# Sequence variants of a minibinder against single-stranded DNA-binding protein

The target was single-stranded DNA-binding protein.

Target sequence: MRGVNKVILVGTLGRDPETKTFPSGGSVTQFSIATSESWKDKNTGEPREETEWHRIVLNNRLGEVAQQYLKKGSKVYIEGSLRTRKWTDKEGVERYSTEVRGDSMQMLDSKGQSNSSGQNDYEPYAAAPQNNQAKSSSNNAPVQSSYSAGDLDDDLPF

Starting binder sequence: SDEFSDEQFEEGNFFFYYYVEMVYGDGGFVFNEEFRRVLREMFEKDFSEEQFERFIEIMEKYYYAQ

Structure prediction before any mutation:
């Protein structure tokens, strides 16, 4: 019996990605993204929010793209699969970490990611945060000139 | 100081096991001086020398205790 192991997430990075390059060649990049649910408390009317953190692991080129363009606060779409890793902490206690091994990624951040992702028609939603574009206007030319859609046509996982 | 946070240790632990699996996943891994040198270079910007020595001591201890 085979089965399906598929995860789809849209979330926000809590810290910059971390990449390690191996002497044998290749690399791995990891970062965590937050997904949140919010609602109003029925009794108090106060806003309630719950956040879940997901560890993302990207190999080689996909991870290098993430390292180059994502940072704390970046918004990203991830497809991948679950893997649980067993490890022993510094006190000798066995622990388990669930990771998403990413197969594909789409950058959703309007600040510079929208120019490098030719497959993303993010612009209608980017108009809503136009005030923030003025703060990052000094970066417009380098971001656009460095991130053409043609450079990412090899990012398909297969 | 050789102290590190739980988060710092867990991140180091992740990259340690990933590297061992990546390079030595089909066997032949030995926790030797060459391996230690490679890891020291890999974690040069993540750990101080004292933190690295503490980290690698812990990883070796638990790797062989399995």

All structures and outcomes described here were predicted by computation, and none was measured in the laboratory.

## Round 1: Y62Q

Y62Q, in the binder's third helix, was predicted to stabilize the complex relative to the starting design, and this variant became the current lead. The tyrosine had rested against target T88 and G92. Glutamine stayed against T88 and exchanged the G92 contact for a hydrogen bond to the backbone of target D89. A flexible amide may suit this exposed main chain better than a ring does. Changes elsewhere could also have contributed, since binder E11 gained a salt bridge to target R15 and binder M42 a backbone hydrogen bond with target K20.

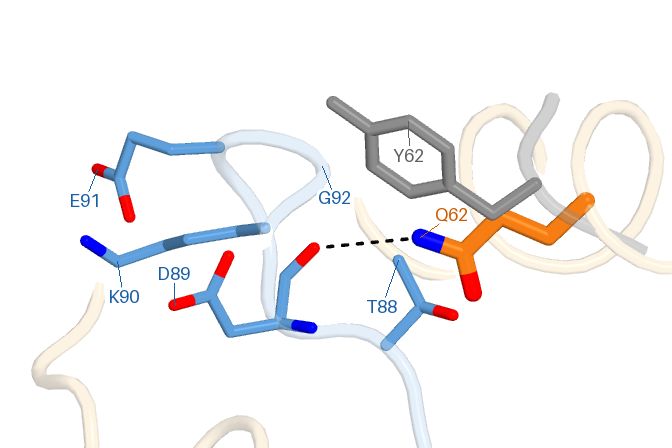
Y62Q, with the old side chain in gray, the new one in orange, and target T88, D89, K90 and G92 in blue. Each close-up shows one of several predicted models, with close polar atoms joined by dashes; the description keeps to bonds found in a majority of the models.

## Round 2: F15G

F15G, in the first helix, came out behind the current lead and was dropped. The phenylalanine had covered target E18, K20 and V28, a strand surface where valine and the aliphatic stems of charged residues can support a ring. Glycine could not be placed reliably. Losing the side chain probably left that patch uncovered, and glycine's flexibility may also have weakened the helix.

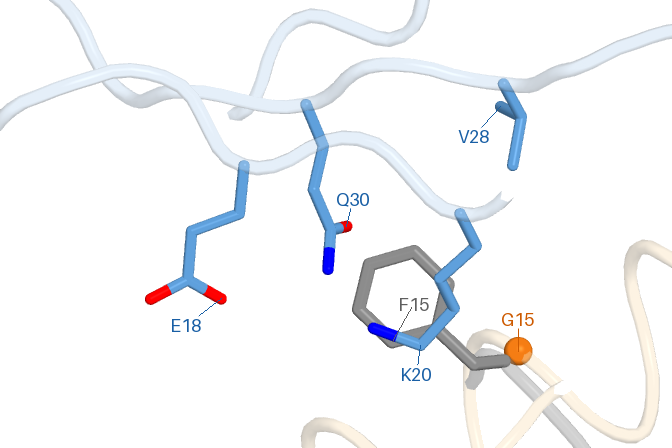
F15G beside target E18, K20, V28 and Q30.

## Round 3: F14I+F15I

The double mutation F14I+F15I was expected to hurt, so the current lead stood. Binder F14 had spanned target V28, Q30, V57, R85 and E99, whereas I14 reached only R55 and R85. Next door, I15 kept target K20 but gave up E18 and V28. New contacts elsewhere, including a salt bridge from binder E21 to target R101, did not make up the difference. Short, branched side chains seemed unable to cover the strands as the rings had, although the cost could not be divided between the two mutations.

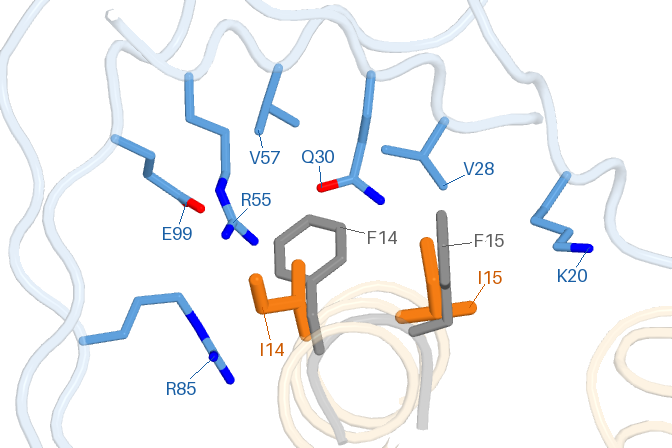
F14I+F15I with target K20, V28, Q30, R55, V57, R85 and E99.

## Round 4: Y19S

Further along the first helix, Y19S was predicted to destabilize the complex and was not kept. The tyrosine had leaned on target F22, which serine only grazed. An exposed phenylalanine offers a broad nonpolar face, and a small polar side chain presumably buried too little of it.

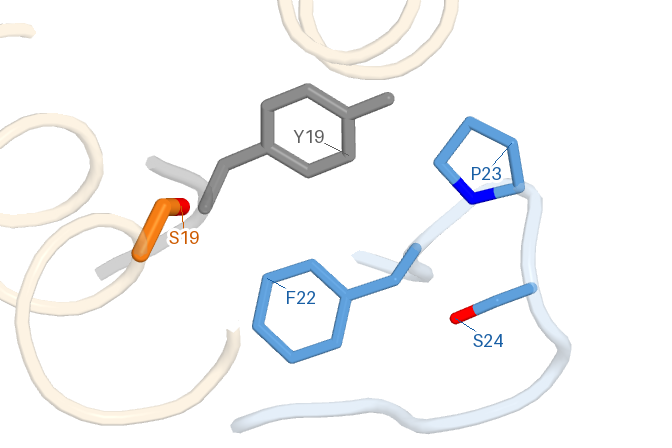
Y19S near target F22, P23 and S24.

## Round 5: V38L

V38L, in the second helix, came out level with the current lead, which stayed in place. Valine and leucine both touched target P23, so the longer side chain found no additional partner. The backbone hydrogen bond between binder M42 and target K20 disappeared without an evident net cost.

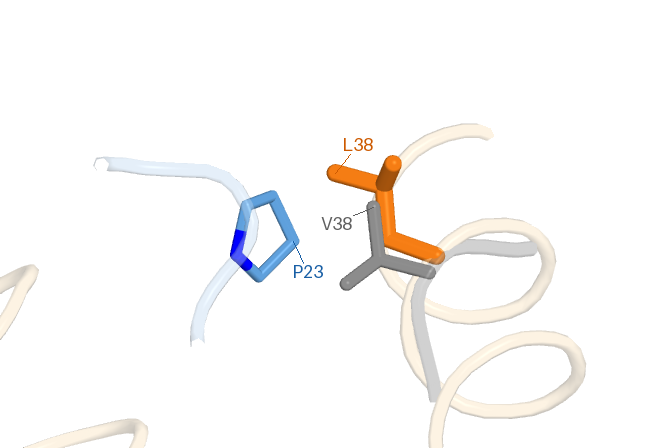
V38L next to target P23.

## Round 6: F15K+Y19F

F15K+Y19F fell far behind in the prediction and was discarded. In the current lead, binder F15 lay over target E18, K20 and V28, while binder Y19 met target F22. Neither replacement had a dependable modelled position, so there were no new contacts to interpret. Putting a positive charge in place of a ring beside target K20 was a plausible cause, but the loss of the tyrosine hydroxyl was never examined alone and could have mattered too.

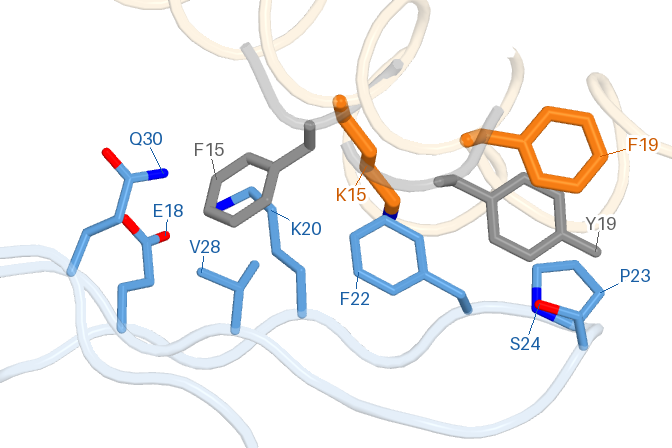
F15K+Y19F with target E18, K20, F22, P23, V28 and Q30.

## Round 7: V23T

V23T, at the end of the first helix, was expected to help and was carried forward. Valine had hardly reached target S24, whereas threonine formed a hydrogen bond with it. The two side chains are nearly the same shape, so the likely benefit came from offering a hydroxyl, in place of a methyl group, to a polar loop residue.

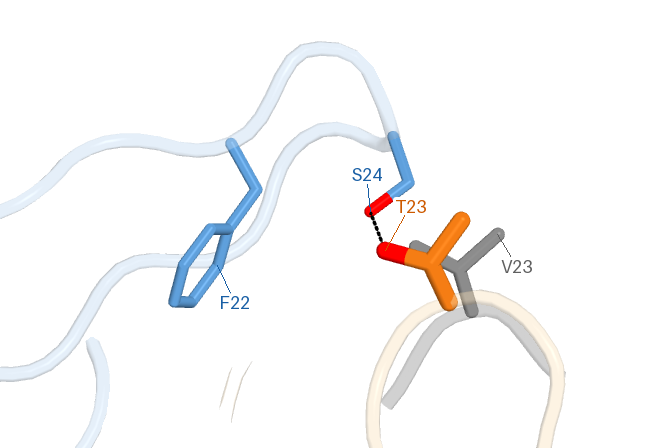
V23T beside target F22 and S24.

## Round 8: F14K

With F14K, the complex was predicted to be less stable, and the current lead kept its phenylalanine. The ring's contacts across target V28, Q30, V57, R85 and E99 gave way to a hydrogen bond with Q30, and the lysine's charge sat close to target R55. Binder E11 also lost its salt bridge to target R15. Repulsion may have added to the penalty, but the feature shared with the earlier isoleucine variant was the loss of broad aromatic coverage.

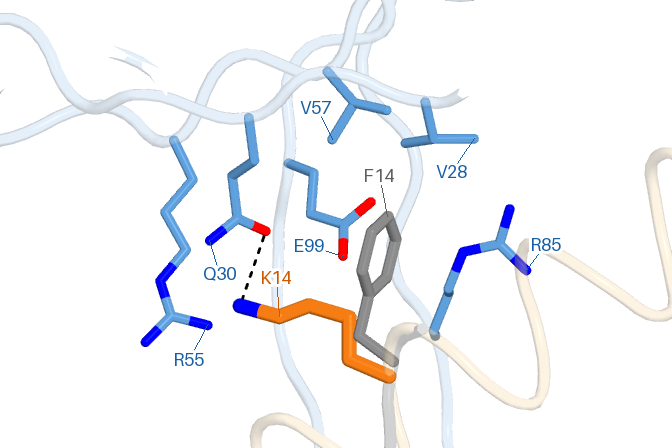
F14K among target V28, Q30, R55, V57, R85 and E99.

## Round 9: Y17D

Y17D came out ahead in the prediction and joined the current lead. This first-helix tyrosine had made no persistent contact with the target, while aspartate formed a salt bridge with target R85. The surroundings shifted as well: binder E21 paired with target R83, and binder Y18 moved from target F22 and N59 to V57 and E99. An acid plausibly suited this arginine-rich strand in this sequence background, though the gain may have owed as much to the rearranged neighbors as to the aspartate's own salt bridge.

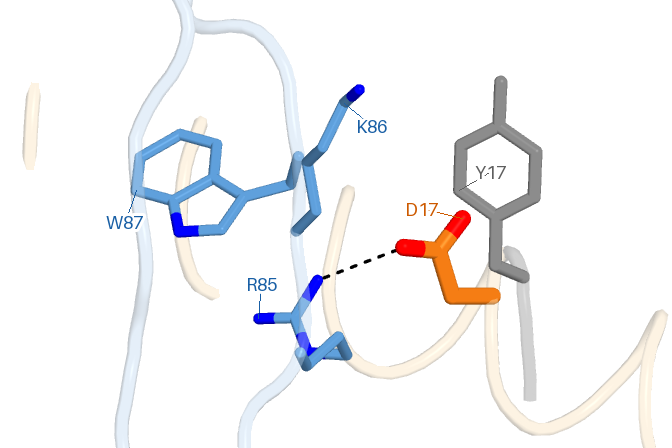
Y17D alongside target R85, K86 and W87.

## Round 10: Y19L

Y19L was expected to hurt the complex and went no further. Leucine still touched target F22, as tyrosine had, so the local contacts alone did not explain the result. Elsewhere, binder E10 traded its salt bridge with target R85 for a hydrogen bond to target S97, and binder Y18 returned from target V57 and E99 to F22 and N59. The changed shape at position 19 may have seated this version of the helix less favorably.

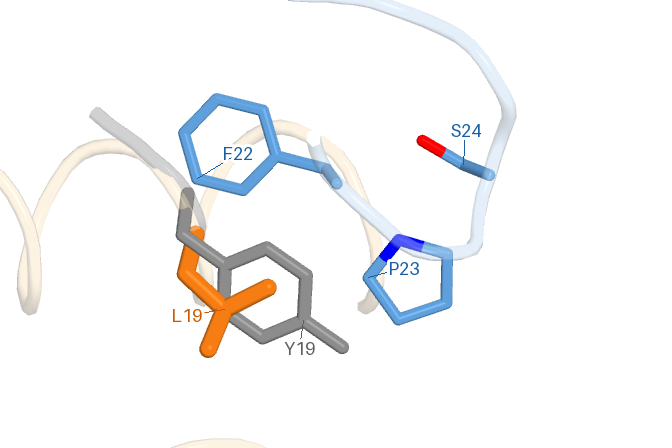
Y19L by target F22, P23 and S24.

## Round 11: F15W+Y18E

Together, F15W+Y18E were predicted to stabilize the complex, and both entered the current lead. Tryptophan retained the phenylalanine's contacts with target E18, K20, V28 and Q30 and extended to T19. Binder Y18 had touched target V28 and V57 and hydrogen-bonded to E99. The glutamate replacing it lay against target F22 and V28 and formed a salt bridge with R101, despite the nearby negative charge of E99.

Binder E11 also picked up target Q30 and R55, while binder T23 lost its hydrogen bond to target S24 and binder F43 its contact with target K20. Both the larger ring and the new charge pair were reasonable sources of the gain, but neither mutation was tried alone.

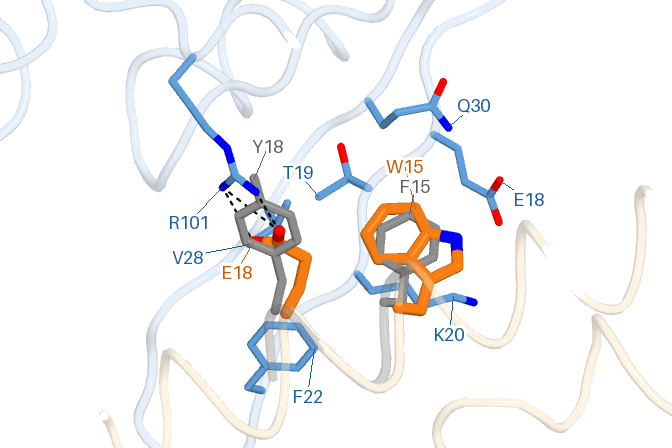
F15W+Y18E with target E18, T19, K20, F22, V28, Q30 and R101.

## Round 12: N13L

The prediction put N13L behind the current lead, and asparagine was retained. Both side chains sat against target W87, but only asparagine hydrogen-bonded to target R85. Binder D17 also lost its close packing with that arginine. Even beside a tryptophan, extra hydrophobicity appeared to be worth less than a polar group able to engage R85.

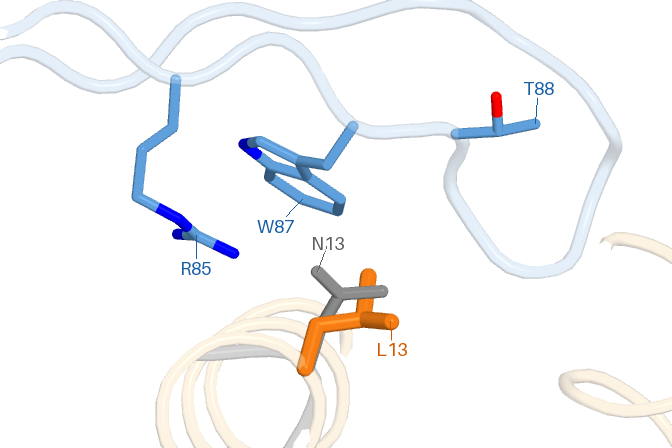
N13L near target R85, W87 and T88.

## Round 13: D17Y

D17Y, which restored the starting residue, was expected neither to help nor to hurt, and the current lead kept D17. The aspartate had lain against target R85 and formed a salt bridge with it, whereas tyrosine merely brushed it. Binder E10 also lost its salt bridge to target R55. These losses did not account for an even result, particularly after round 9. Perhaps the aspartate mattered less once F15W+Y18E had enlarged a nearby ring and supplied an adjacent acid.

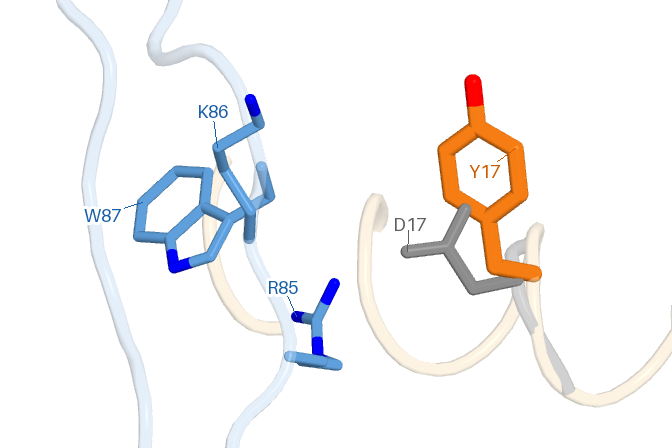
D17Y beside target R85, K86 and W87.

## Round 14: D17K

The charge reversal D17K left the predicted stability about the same and was not adopted. Lysine stayed in contact with target R85 but could not replace the salt bridge. Binder N13 and F14 lost their contacts with that arginine, while binder E18 and E21 formed new salt bridges to it. The neighboring acids apparently compensated, suggesting that R85 could take its partner from more than one position on the helix.

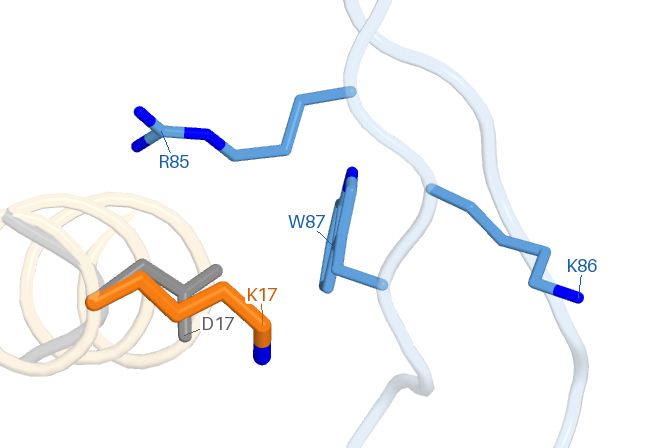
D17K with target R85, K86 and W87.

## Round 15: Y19I+M22N

Y19I+M22N finished roughly even in the prediction, leaving the current lead unchanged. Isoleucine kept the tyrosine's contact with target F22 but not with P23. Asparagine likewise held on to target F22, exchanging methionine's contact with G26 for a backbone hydrogen bond with S24. Since leucine at position 19 had fared worse, the tolerance of isoleucine could have reflected its shape, compensation by M22N, or the altered sequence around it.

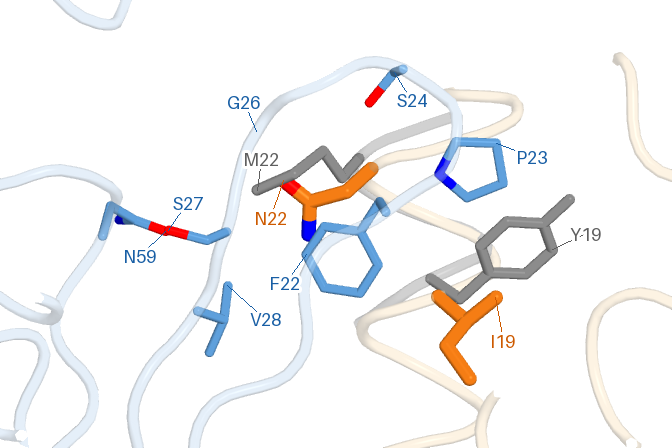
Y19I+M22N near target F22, P23, S24, G26 and V28.

## Round 16: M22Y

M22Y was predicted neither to stabilize nor to destabilize the complex, so methionine stayed. Tyrosine preserved the contacts with target F22 and G26 and added a hydrogen bond to the G26 backbone. Meanwhile, binder E18 lost touch with target F22, and binder Y19 with target P23. The bulkier side chain may have gained its bond at its neighbors' expense.

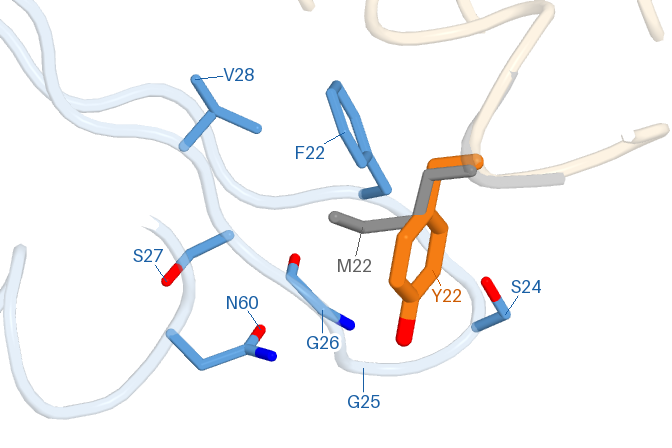
M22Y among target F22, S24, G25, G26 and N60.

## The best design

The best design overall was the lead from round 11, carrying F15W+Y17D+Y18E+V23T+Y62Q. It came out far ahead of the starting design, and its interface was predicted with confidence.

Final binder sequence: SDEFSDEQFEEGNFWFDEYVEMTYGDGGFVFNEEFRRVLREMFEKDFSEEQFERFIEIMEKQYYAQ

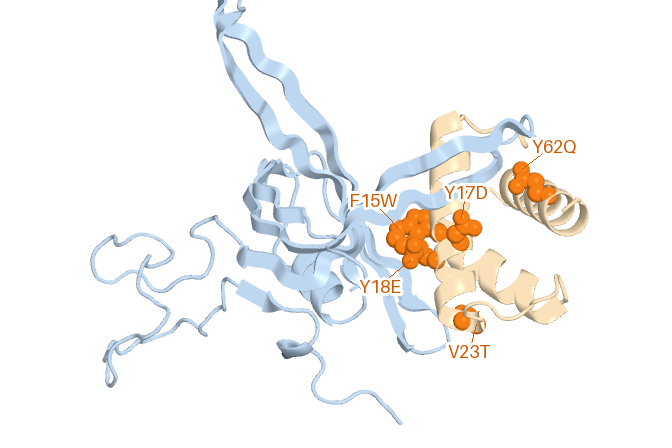
The whole final complex, with the target in pale blue, the binder in pale orange, and side chains that differ from the start as orange spheres.

## What the predictions favored

The binder's first helix carried most of the modelled interface, and the predictions favored large aromatic residues at its center. Binder F14 covered target Q30, V57, R85 and E99, while binder W15 covered target E18, T19, K20, V28 and Q30. On either side, binder F9 met target W87, and binder Y19, M22 and M42 gathered around target F22.

Around this core, the favored design set acids against the target's basic residues. Binder D6 paired with target K90, binder E7 and E11 with target R15, and binder E10 and E11 with target R55. Binder D17, E18, E21 and D46 paired with target R85, R101, R83 and K20, respectively. Most of these acids were never varied, so their individual worth remained unknown. Neutral polar side chains were preferred at binder position 13, facing target R85, and position 62, facing the backbone of target T88 and D89. Threonine was favored at position 23, although its hydrogen bond did not persist.

Binder positions 22 and 38 tolerated the alternatives tried, as did position 17 once W15 and E18 were present. The predictions argued against giving up the rings at positions 14 and 15 for smaller or positively charged residues, against leucine at position 13, and against serine or leucine at position 19.